Substitutions in an antibody Fv against a winged helix-turn-helix protein

How can an antibody grip a surface that mixes long, positively charged side chains with exposed backbone? Polar groups give up water when they are buried, so they generally need well-placed partners in return. That is the problem at this site on a winged helix-turn-helix domain-containing protein from Oceanospirillaceae. All structures and outcomes here are computed predictions, untested by experiment.

Target sequence: MKRFTKKEHIIVHLIQRGQISSWEAIASYRHTRLSTVIHELRRAGASIKTVDEPHLGGTHARYLVLDRDSVINTLTPPMRERIEFLMKSANDGTY

Starting Fv: VH: QVQLVQSGAEVKKPGASVKVSCKASGYTFTEYVIHWVRQAPGQGLEWMGYINIENGYTKYNEKFKGKATMTSDTSASTAYMELSSLRSDDTAVYYCARISEPDYQLYYWGQGTTVTVSS VL: DIVMTQSPSTLSASVGDRVTITCKASQSMYGLYAWYQQKPGKAPKLLISDESGLQSGVPSRFSGSGSGTEFTLTISSLQPDDFATYFCQQKLYSPITFGQGTKLEIK

Modelled complex:
């Protein structure tokens, strides 16, 4: 089984939690280019809104998923299979 | 330059079908969905749905499920929308459209295809 | 579905006037909106986006604002080229919905 990419972890987070901030992407997944993933999803039809939120004397981007199915519908069959496996593994805790 | 060029006007009788084309140029066709929007005479704009060119997935406005079928031909950089079982209230201008960045709003529009359904 | 209700449906005004068109959404959608201009026989033209504001090539007399459920398009000093139909739009909840349009006519 291949390692899951940071992008795949971001997608699972979006599907399960409905949102993610740039801070959370760095802290949880060490992903410093969250906006690139978001742009790719939005080009493919995902319904995502960018909002700025305050953080420690500045602002950072937060991305809100307003239609969960719109994110799922961006996935190719191979990527959908990988994402579904990752979501099951994250829920199991034993893997 | 991004450009969407649509097929010409169509006149059809009730019960017929029509297939409108939207040829894309100036960008990588598979990277963006193609939206379809209709405008009945003297009326506002109605979103019909989109097709994801890369994976073939379609999202239809429920109003148009069973009426519209969206497809694409990647080798021709062309999206299609077929309307079946035409009725007089299907008379409208049909647009294809694509989003721009960083706005993610419908910025690039085809010139529109007028479909007239009359007996 | 998110209903976008525009007012007024028709607006008569003179060159030089300040005009305001209002769009109300049936629920708050984080200020997600766009404004389009459409002239007869032409496709809609994007004027204003919530993401980047005024589009390139759109005169600075056009402005948009909005929060919650209410969004406005303002033309500060109306010009002859501005007589057209204007639509608001929300894009992130399926189905994408437009306002019914405001026809801006010369008085």
């Amino acid at each position: 089984m291949k390692r899951f990419t940071k992008k795949e972890h971001i997608i699972v987070h979006l599907i399960q939690r409905g949102q993610i901030s740039s801070w959370e992407a760095i802290a949880s997944y060490r992903h410093t280019r969250l906006s690139t993933v978001i742009h790719e999803l939005r080009r493919a039809g995902a319904s995502i809104k960018t909002v700025d939120e305050p953080h420690l004397g500045g602002t950072h981007a937060r991305y809100l998923v307003l239609d969960r199915d719109s994110v799922i519908n961006t996935l190719t069959p191979p990527m959908r299979e990988r994402i579904e496996f990752l979501m099951k593994s994250a829920n199991d805790g034993t893997y | 330059q991004v450009q969407l060029v649509q097929s010409g006007a169509e006149v059809k009788k009730p019960g017929a079908s029509v297939k409108v084309s939207c040829k894309a140029s100036g960008y990588t066709f598979t990277e963006y969905v193609i939206h379809w929007v209709r405008q009945a005479p003297g009326q506002g704009l109605e979103w019909m749905g989109y097709i994801n060119i890369e994976n073939g997935y379609t999202k239809y406005n429920e109003k148009f499920k069973g009426k519209a079928t969206m497809t694409s031909d990647t080798s021709a950089s062309t999206a299609y929308m077929e309307l079946s079982s035409l009725r007089s209230d299907d008379t409208a201008v049909y647009y294809c459209a694509r989003i721009s960045e960083p706005d993610y709003q419908l910025y690039y529009w085809g010139q529109g295809t007028t479909v007239t359904v009359s007996s | 579905d998110i209903v976008m209700t525009q007012s007024p449906s028709t607006l008569s005004a003179s060159v030089g006037d300040r005009v305001t068109i209002t769009c109300k959404a049936s629920q708050s959608m984080y200020g997600l909106y766009a404004w389009y201009q459409q002239k007869p026989g032409k496709a809609p033209k994007l004027l204003i986006s919530d993401e980047s504001g005024l589009q390139s090539g759109v005169p600075s007399r056009f402005s948009g604002s909005g929060s919650g459920t209410e969004f406005t398009l303002t033309i500060s000093s109306l010009q002859p080229d501005d007589f057209a139909t204007y639509f608001c739009q929300q894009k992130l909840y399926s189905p994408i919905t437009f306002g019914q349009g405001t026809k801006l006519e010369i008085k």

HC and LC mark the antibody's heavy and light chains, and residues without a chain label belong to the target. Numbering is sequential along each chain. Each trial modifies the parent, meaning the best design so far, and is compared with it.

Q: In trial 1, what does HC Asn52His in CDR-H2 do?

A: Predicted affinity decreases. The parent's asparagine hydrogen-bonds to the backbone of Ala44, whereas the variant cannot be placed reliably on the target. The larger imidazole ring may be unable to match the geometry of the small amide.

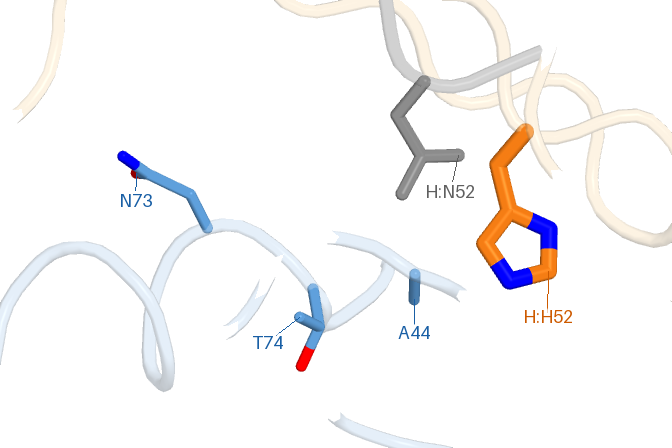
HC Asn52His near Ala44, Asn73 and Thr74, with the old side chain gray, the new one orange and target residues blue. These views use one predicted model apiece and draw its polar contacts as dashes; the text follows the consensus of the predictions, so the two can differ.

Q: How does HC Ile99Pro in CDR-H3 fare in trial 2?

A: It comes out behind in the prediction. The isoleucine only grazes Arg42 and Arg43, yet with proline the binding arrangement is uncertain. Proline restricts the backbone and lacks an amide hydrogen, so it may distort the loop.

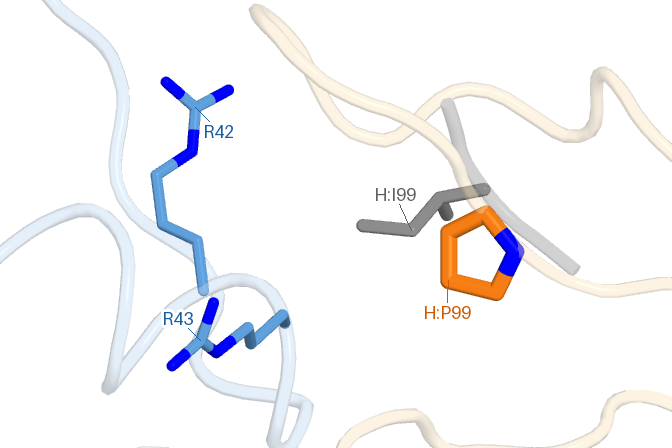
HC Ile99Pro beside the target's Arg42 and Arg43.

Q: Trial 3 combines HC Tyr32Trp, HC Asn55Met and HC Ile99Gln, one in each heavy-chain CDR. What follows?

A: The combination is expected to reduce affinity, and no dependable complex emerges. In the parent, HC Tyr32 rests against Arg43, while HC Asn55 touches Thr76 and hydrogen-bonds to the backbone of Asn73 and Leu75. Methionine cannot reproduce those bonds, but any of the substitutions could be responsible.

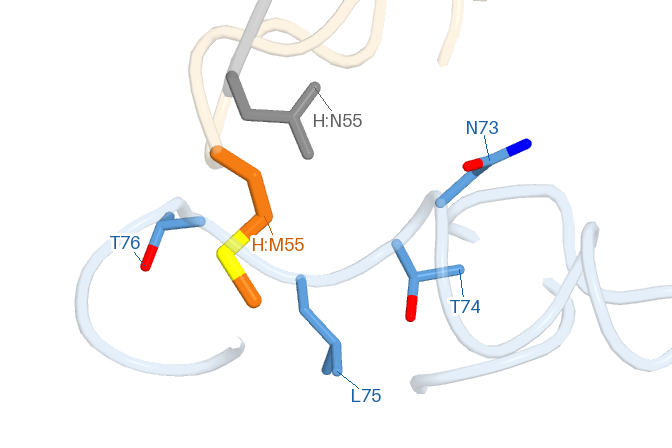
HC Asn55Met with the target's Asn73, Thr74, Leu75 and Thr76.

Q: What is the effect of LC Gly31Ser in CDR-L1, in trial 4?

A: Predicted affinity increases. Glycine hardly reaches Lys49, while serine lies against it and forms a hydrogen bond. A small hydroxyl plausibly gives the lysine a polar partner without crowding it. This design becomes the parent.

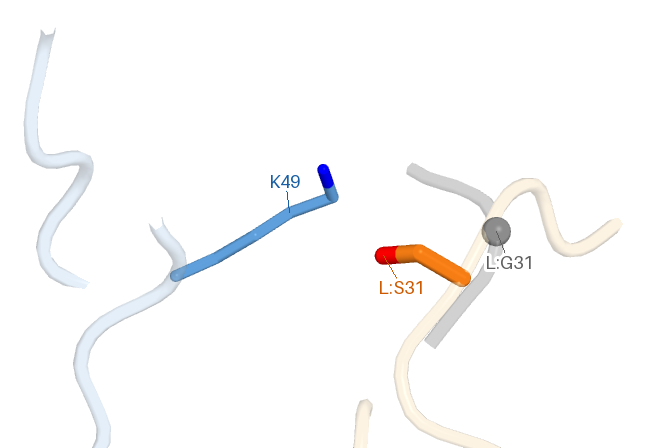
LC Gly31Ser next to the target's Lys49.

Q: Trial 5 joins HC Glu101Asp and HC Pro102Ser in CDR-H3 with LC Leu92Tyr in CDR-L3. How does it compare?

A: It comes out ahead in the prediction, and all three substitutions are carried forward. LC Tyr92 keeps the leucine's contact with Leu66, lies against Ile48 and Lys49, and hydrogen-bonds to Arg42 and, through backbone, to Ser47. The shorter HC Asp101 trades a salt bridge with Arg43 for contact with His39. Neither residue at HC 102 steadily touches the target, and LC Ser31 loses its hold on Lys49. The tyrosine's broader contact may outweigh the losses, but this trial cannot assign credit.

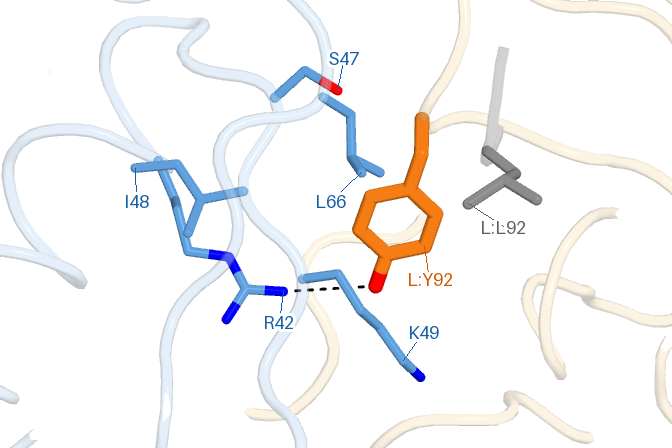
LC Leu92Tyr among the target's Arg42, Ser47, Ile48, Lys49 and Leu66.

Q: What happens with HC Tyr57Asp in CDR-H2, in trial 6?

A: Predicted affinity decreases sharply, and the variant has no trustworthy placement. The tyrosine both leans on Asn73 and hydrogen-bonds to it. Aspartate probably lacks the reach and broad surface to do the same.

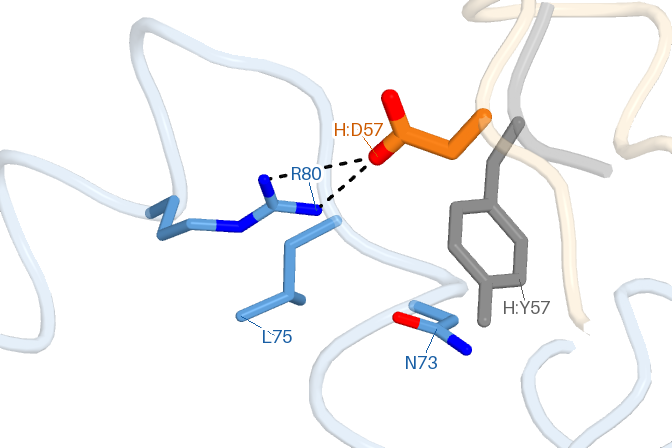
HC Tyr57Asp with the target's Asn73, Leu75 and Arg80.

Q: Trial 7 makes LC Asp50Trp in CDR-L2. What is the result?

A: It comes out far behind in the prediction. The aspartate forms a salt bridge with Lys49, which a bulky, neutral indole cannot replace. The variant's binding geometry is unresolved, so lost charge and crowding are both possible causes.

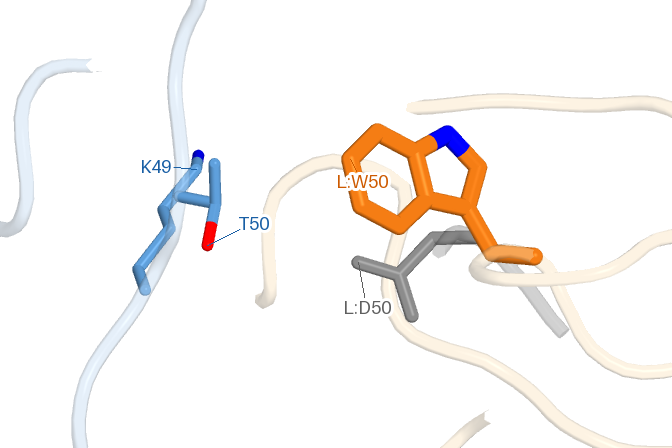
LC Asp50Trp near the target's Lys49 and Thr50.

Q: In trial 8, how does LC Tyr92Ala in CDR-L3 fare?

A: Predicted affinity is about unchanged, and the parent keeps its tyrosine. Alanine gives up the tyrosine's hydrogen bonds and packing, merely brushing Ser47 and Leu66. LC Tyr30 now meets Leu66 and may compensate. The ring at LC 92 thus seems dispensable in this parent, which cautions against crediting it for trial 5.

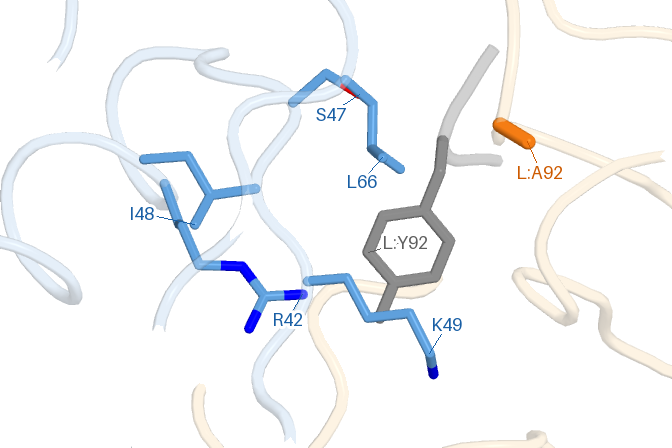
LC Tyr92Ala with the target's Arg42, Ser47, Ile48, Lys49 and Leu66.

Q: What does HC Tyr104Gln in CDR-H3 do in trial 9?

A: It is expected to enhance affinity greatly, and it enters the parent. The tyrosine hydrogen-bonds to His39 and lies against His39 and Arg42. Glutamine keeps the Arg42 contact and bonds instead to the backbone of Ile48, suggesting that a flexible amide suits this strand better than a rigid ring.

Other contacts adjust as well. HC Tyr50 meets Gly45, HC Asp101 exchanges its packing against His39 for a backbone hydrogen bond, and LC Ser31 gains a backbone hydrogen bond to Lys49. LC Tyr92 loses its bonds to Arg42 and Ser47.

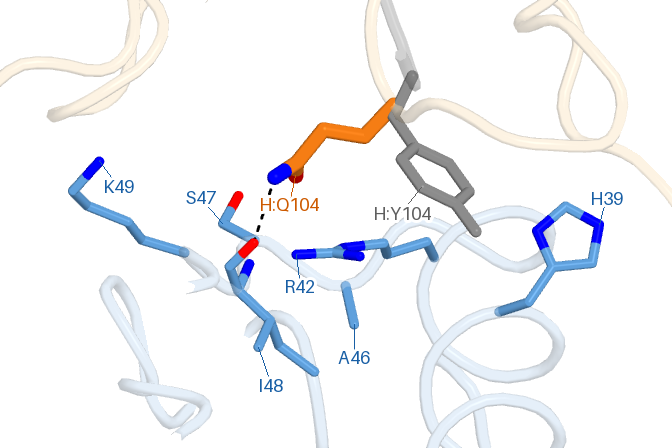
HC Tyr104Gln with the target's His39, Arg42 and Ala46 through Lys49.

Q: Trial 10 combines HC Tyr32His in CDR-H1 with HC Asn52Arg and HC Glu54Asn in CDR-H2. What follows?

A: The design comes out far behind in the prediction, with no reliable bound structure. In the parent, these positions contact Arg43, the Ala44 backbone and Thr76, respectively. A long, positive arginine may be a poor replacement for a small amide at this basic site, though its effect is not isolated here.

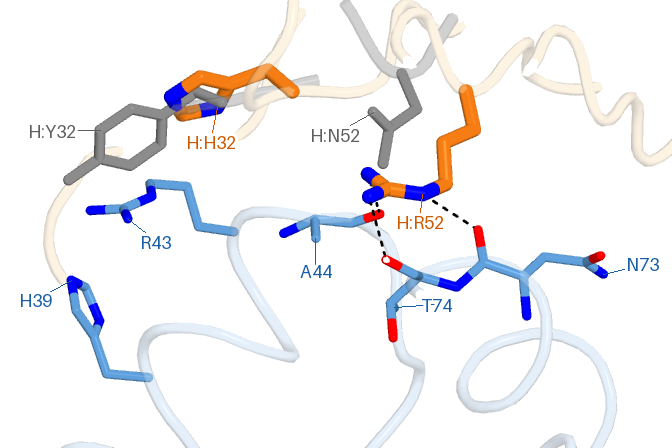
HC Asn52Arg and HC Tyr32His with the target's His39, Arg43, Ala44, Asn73 and Thr74.

Q: How does LC Asp50Met in CDR-L2 compare in trial 11?

A: Predicted affinity decreases steeply. The salt bridge to Lys49 disappears, and methionine finds no lasting contact. The backbone hydrogen bonds of HC Asp101 and LC Ser31 also go, as does the packing of HC Glu31 against Arg43. Together with the tryptophan result, this suggests that the negative charge matters.

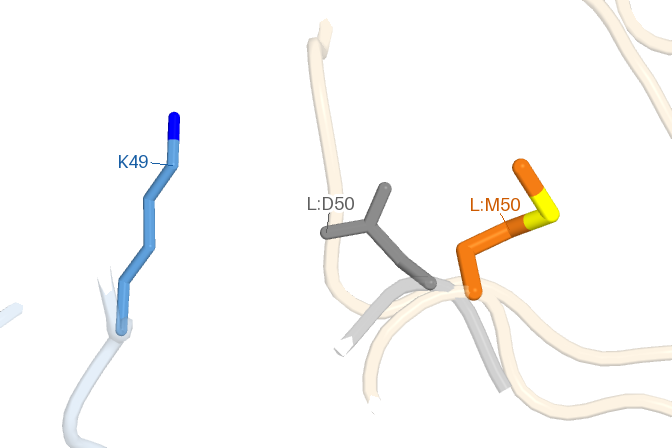
LC Asp50Met beside the target's Lys49.

Q: Trial 12 makes HC Ile99Asp in CDR-H3. What is the effect?

A: It is expected to reduce affinity greatly. In this parent the isoleucine sits against Arg43, whereas aspartate only skims Arg42 and forms no salt bridge. Nearby arginines do not guarantee that an acid will pair with them. Since proline also falls behind, isoleucine's shape and nonpolar bulk may support both the loop and the contact.

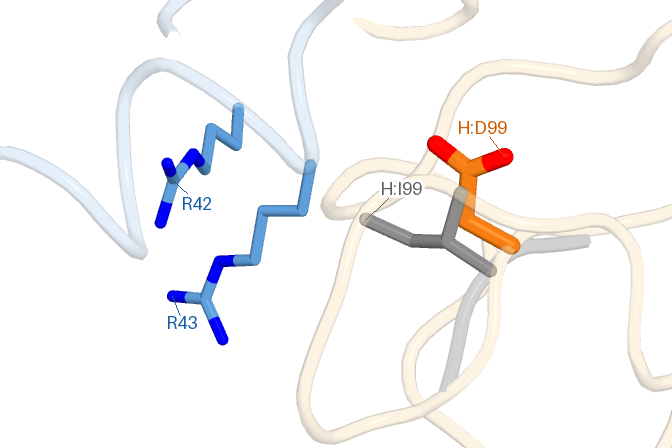
HC Ile99Asp near the target's Arg42 and Arg43.

Q: In trial 13, what does HC Tyr32His in CDR-H1 do alone?

A: It comes out far behind in the prediction. The antibody shifts on the target, and the histidine hydrogen-bonds to Lys49 instead of resting on Arg43. HC Asn55 loses contact with Thr76, and HC Asp101 its bond to His39. The tyrosine's larger ring may help hold the parent's orientation.

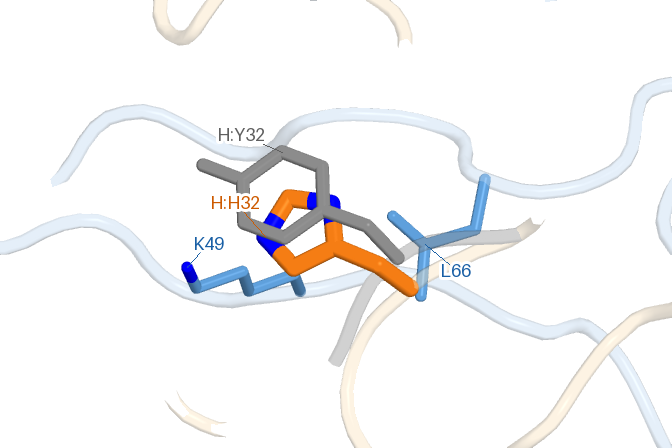
HC Tyr32His with the target's Lys49 and Leu66, the parent overlaid on the new pose.

Q: What comes of HC Gln104Thr in CDR-H3, in trial 14?

A: Predicted affinity decreases greatly, and the mode of binding becomes uncertain. Threonine is polar but short and branched, so it probably cannot span Arg42 and the Ile48 backbone as glutamine does. With tyrosine also behind glutamine, hydrogen-bonding ability alone seems insufficient.

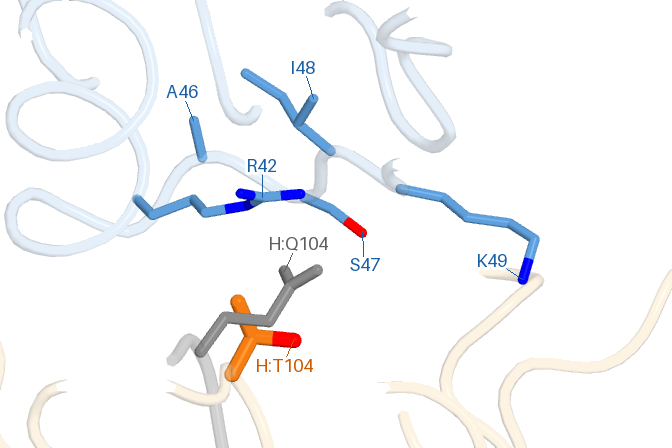
HC Gln104Thr with the target's Arg42 and Ala46 through Lys49.

Q: Trial 15 makes LC Tyr92Phe in CDR-L3. How does it fare?

A: It is expected to reduce affinity sharply. Both rings contact Leu66, and the only contact lost is the packing of HC Glu31 against Arg43. The contacts do not explain so large an effect, especially as alanine, which also lacks the hydroxyl, is tolerated in an earlier parent.

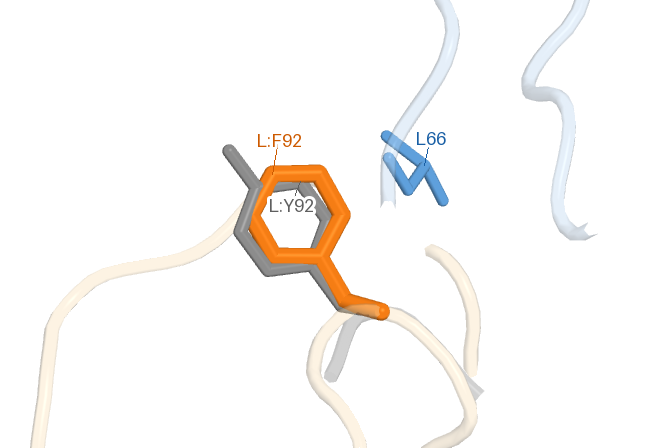
LC Tyr92Phe beside the target's Leu66.

The best design overall is that of trial 9, carrying HC Glu101Asp, HC Pro102Ser, HC Tyr104Gln, LC Gly31Ser and LC Leu92Tyr. It comes out far ahead of the start in the prediction, and its interface is modelled with moderate confidence.

Final Fv: VH: QVQLVQSGAEVKKPGASVKVSCKASGYTFTEYVIHWVRQAPGQGLEWMGYINIENGYTKYNEKFKGKATMTSDTSASTAYMELSSLRSDDTAVYYCARISDSDQQLYYWGQGTTVTVSS VL: DIVMTQSPSTLSASVGDRVTITCKASQSMYSLYAWYQQKPGKAPKLLISDESGLQSGVPSRFSGSGSGTEFTLTISSLQPDDFATYFCQQKYYSPITFGQGTKLEIK

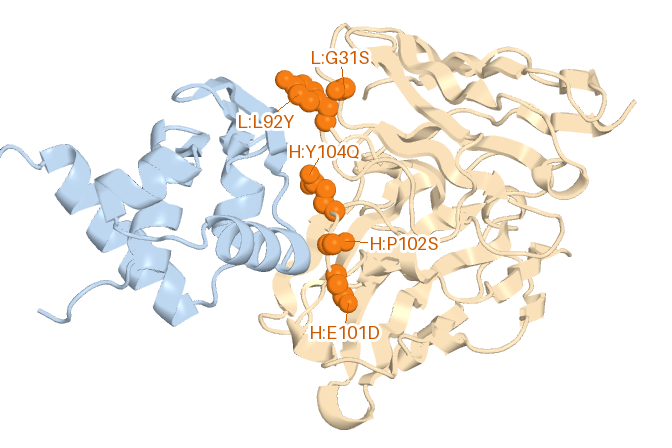
The final complex, with the target pale blue, the antibody pale orange and side chains that differ from the start as orange spheres.

For the target's exposed backbone, the predictions favor amides of suitable length: HC Gln104 at Ile48, HC Asn52 at Ala44 and, less certainly, HC Asn55 at Asn73 and Leu75. Around Lys49 they favor an acid at LC 50 and a small hydroxyl at LC 31, while LC Glu51, never varied, pairs with Arg42. Arg43 pairs with HC Glu31 but also appears to want packing from aromatic HC Tyr32 and aliphatic HC Ile99, and Asn73 is well served by HC Tyr57.

The predictions disfavor large neutral residues at LC 50, aspartate at HC 57 or HC 99, proline at HC 99, histidine at HC 32 or HC 52, and threonine or tyrosine at HC 104. At LC 92 they favor tyrosine over phenylalanine, for reasons that remain unclear.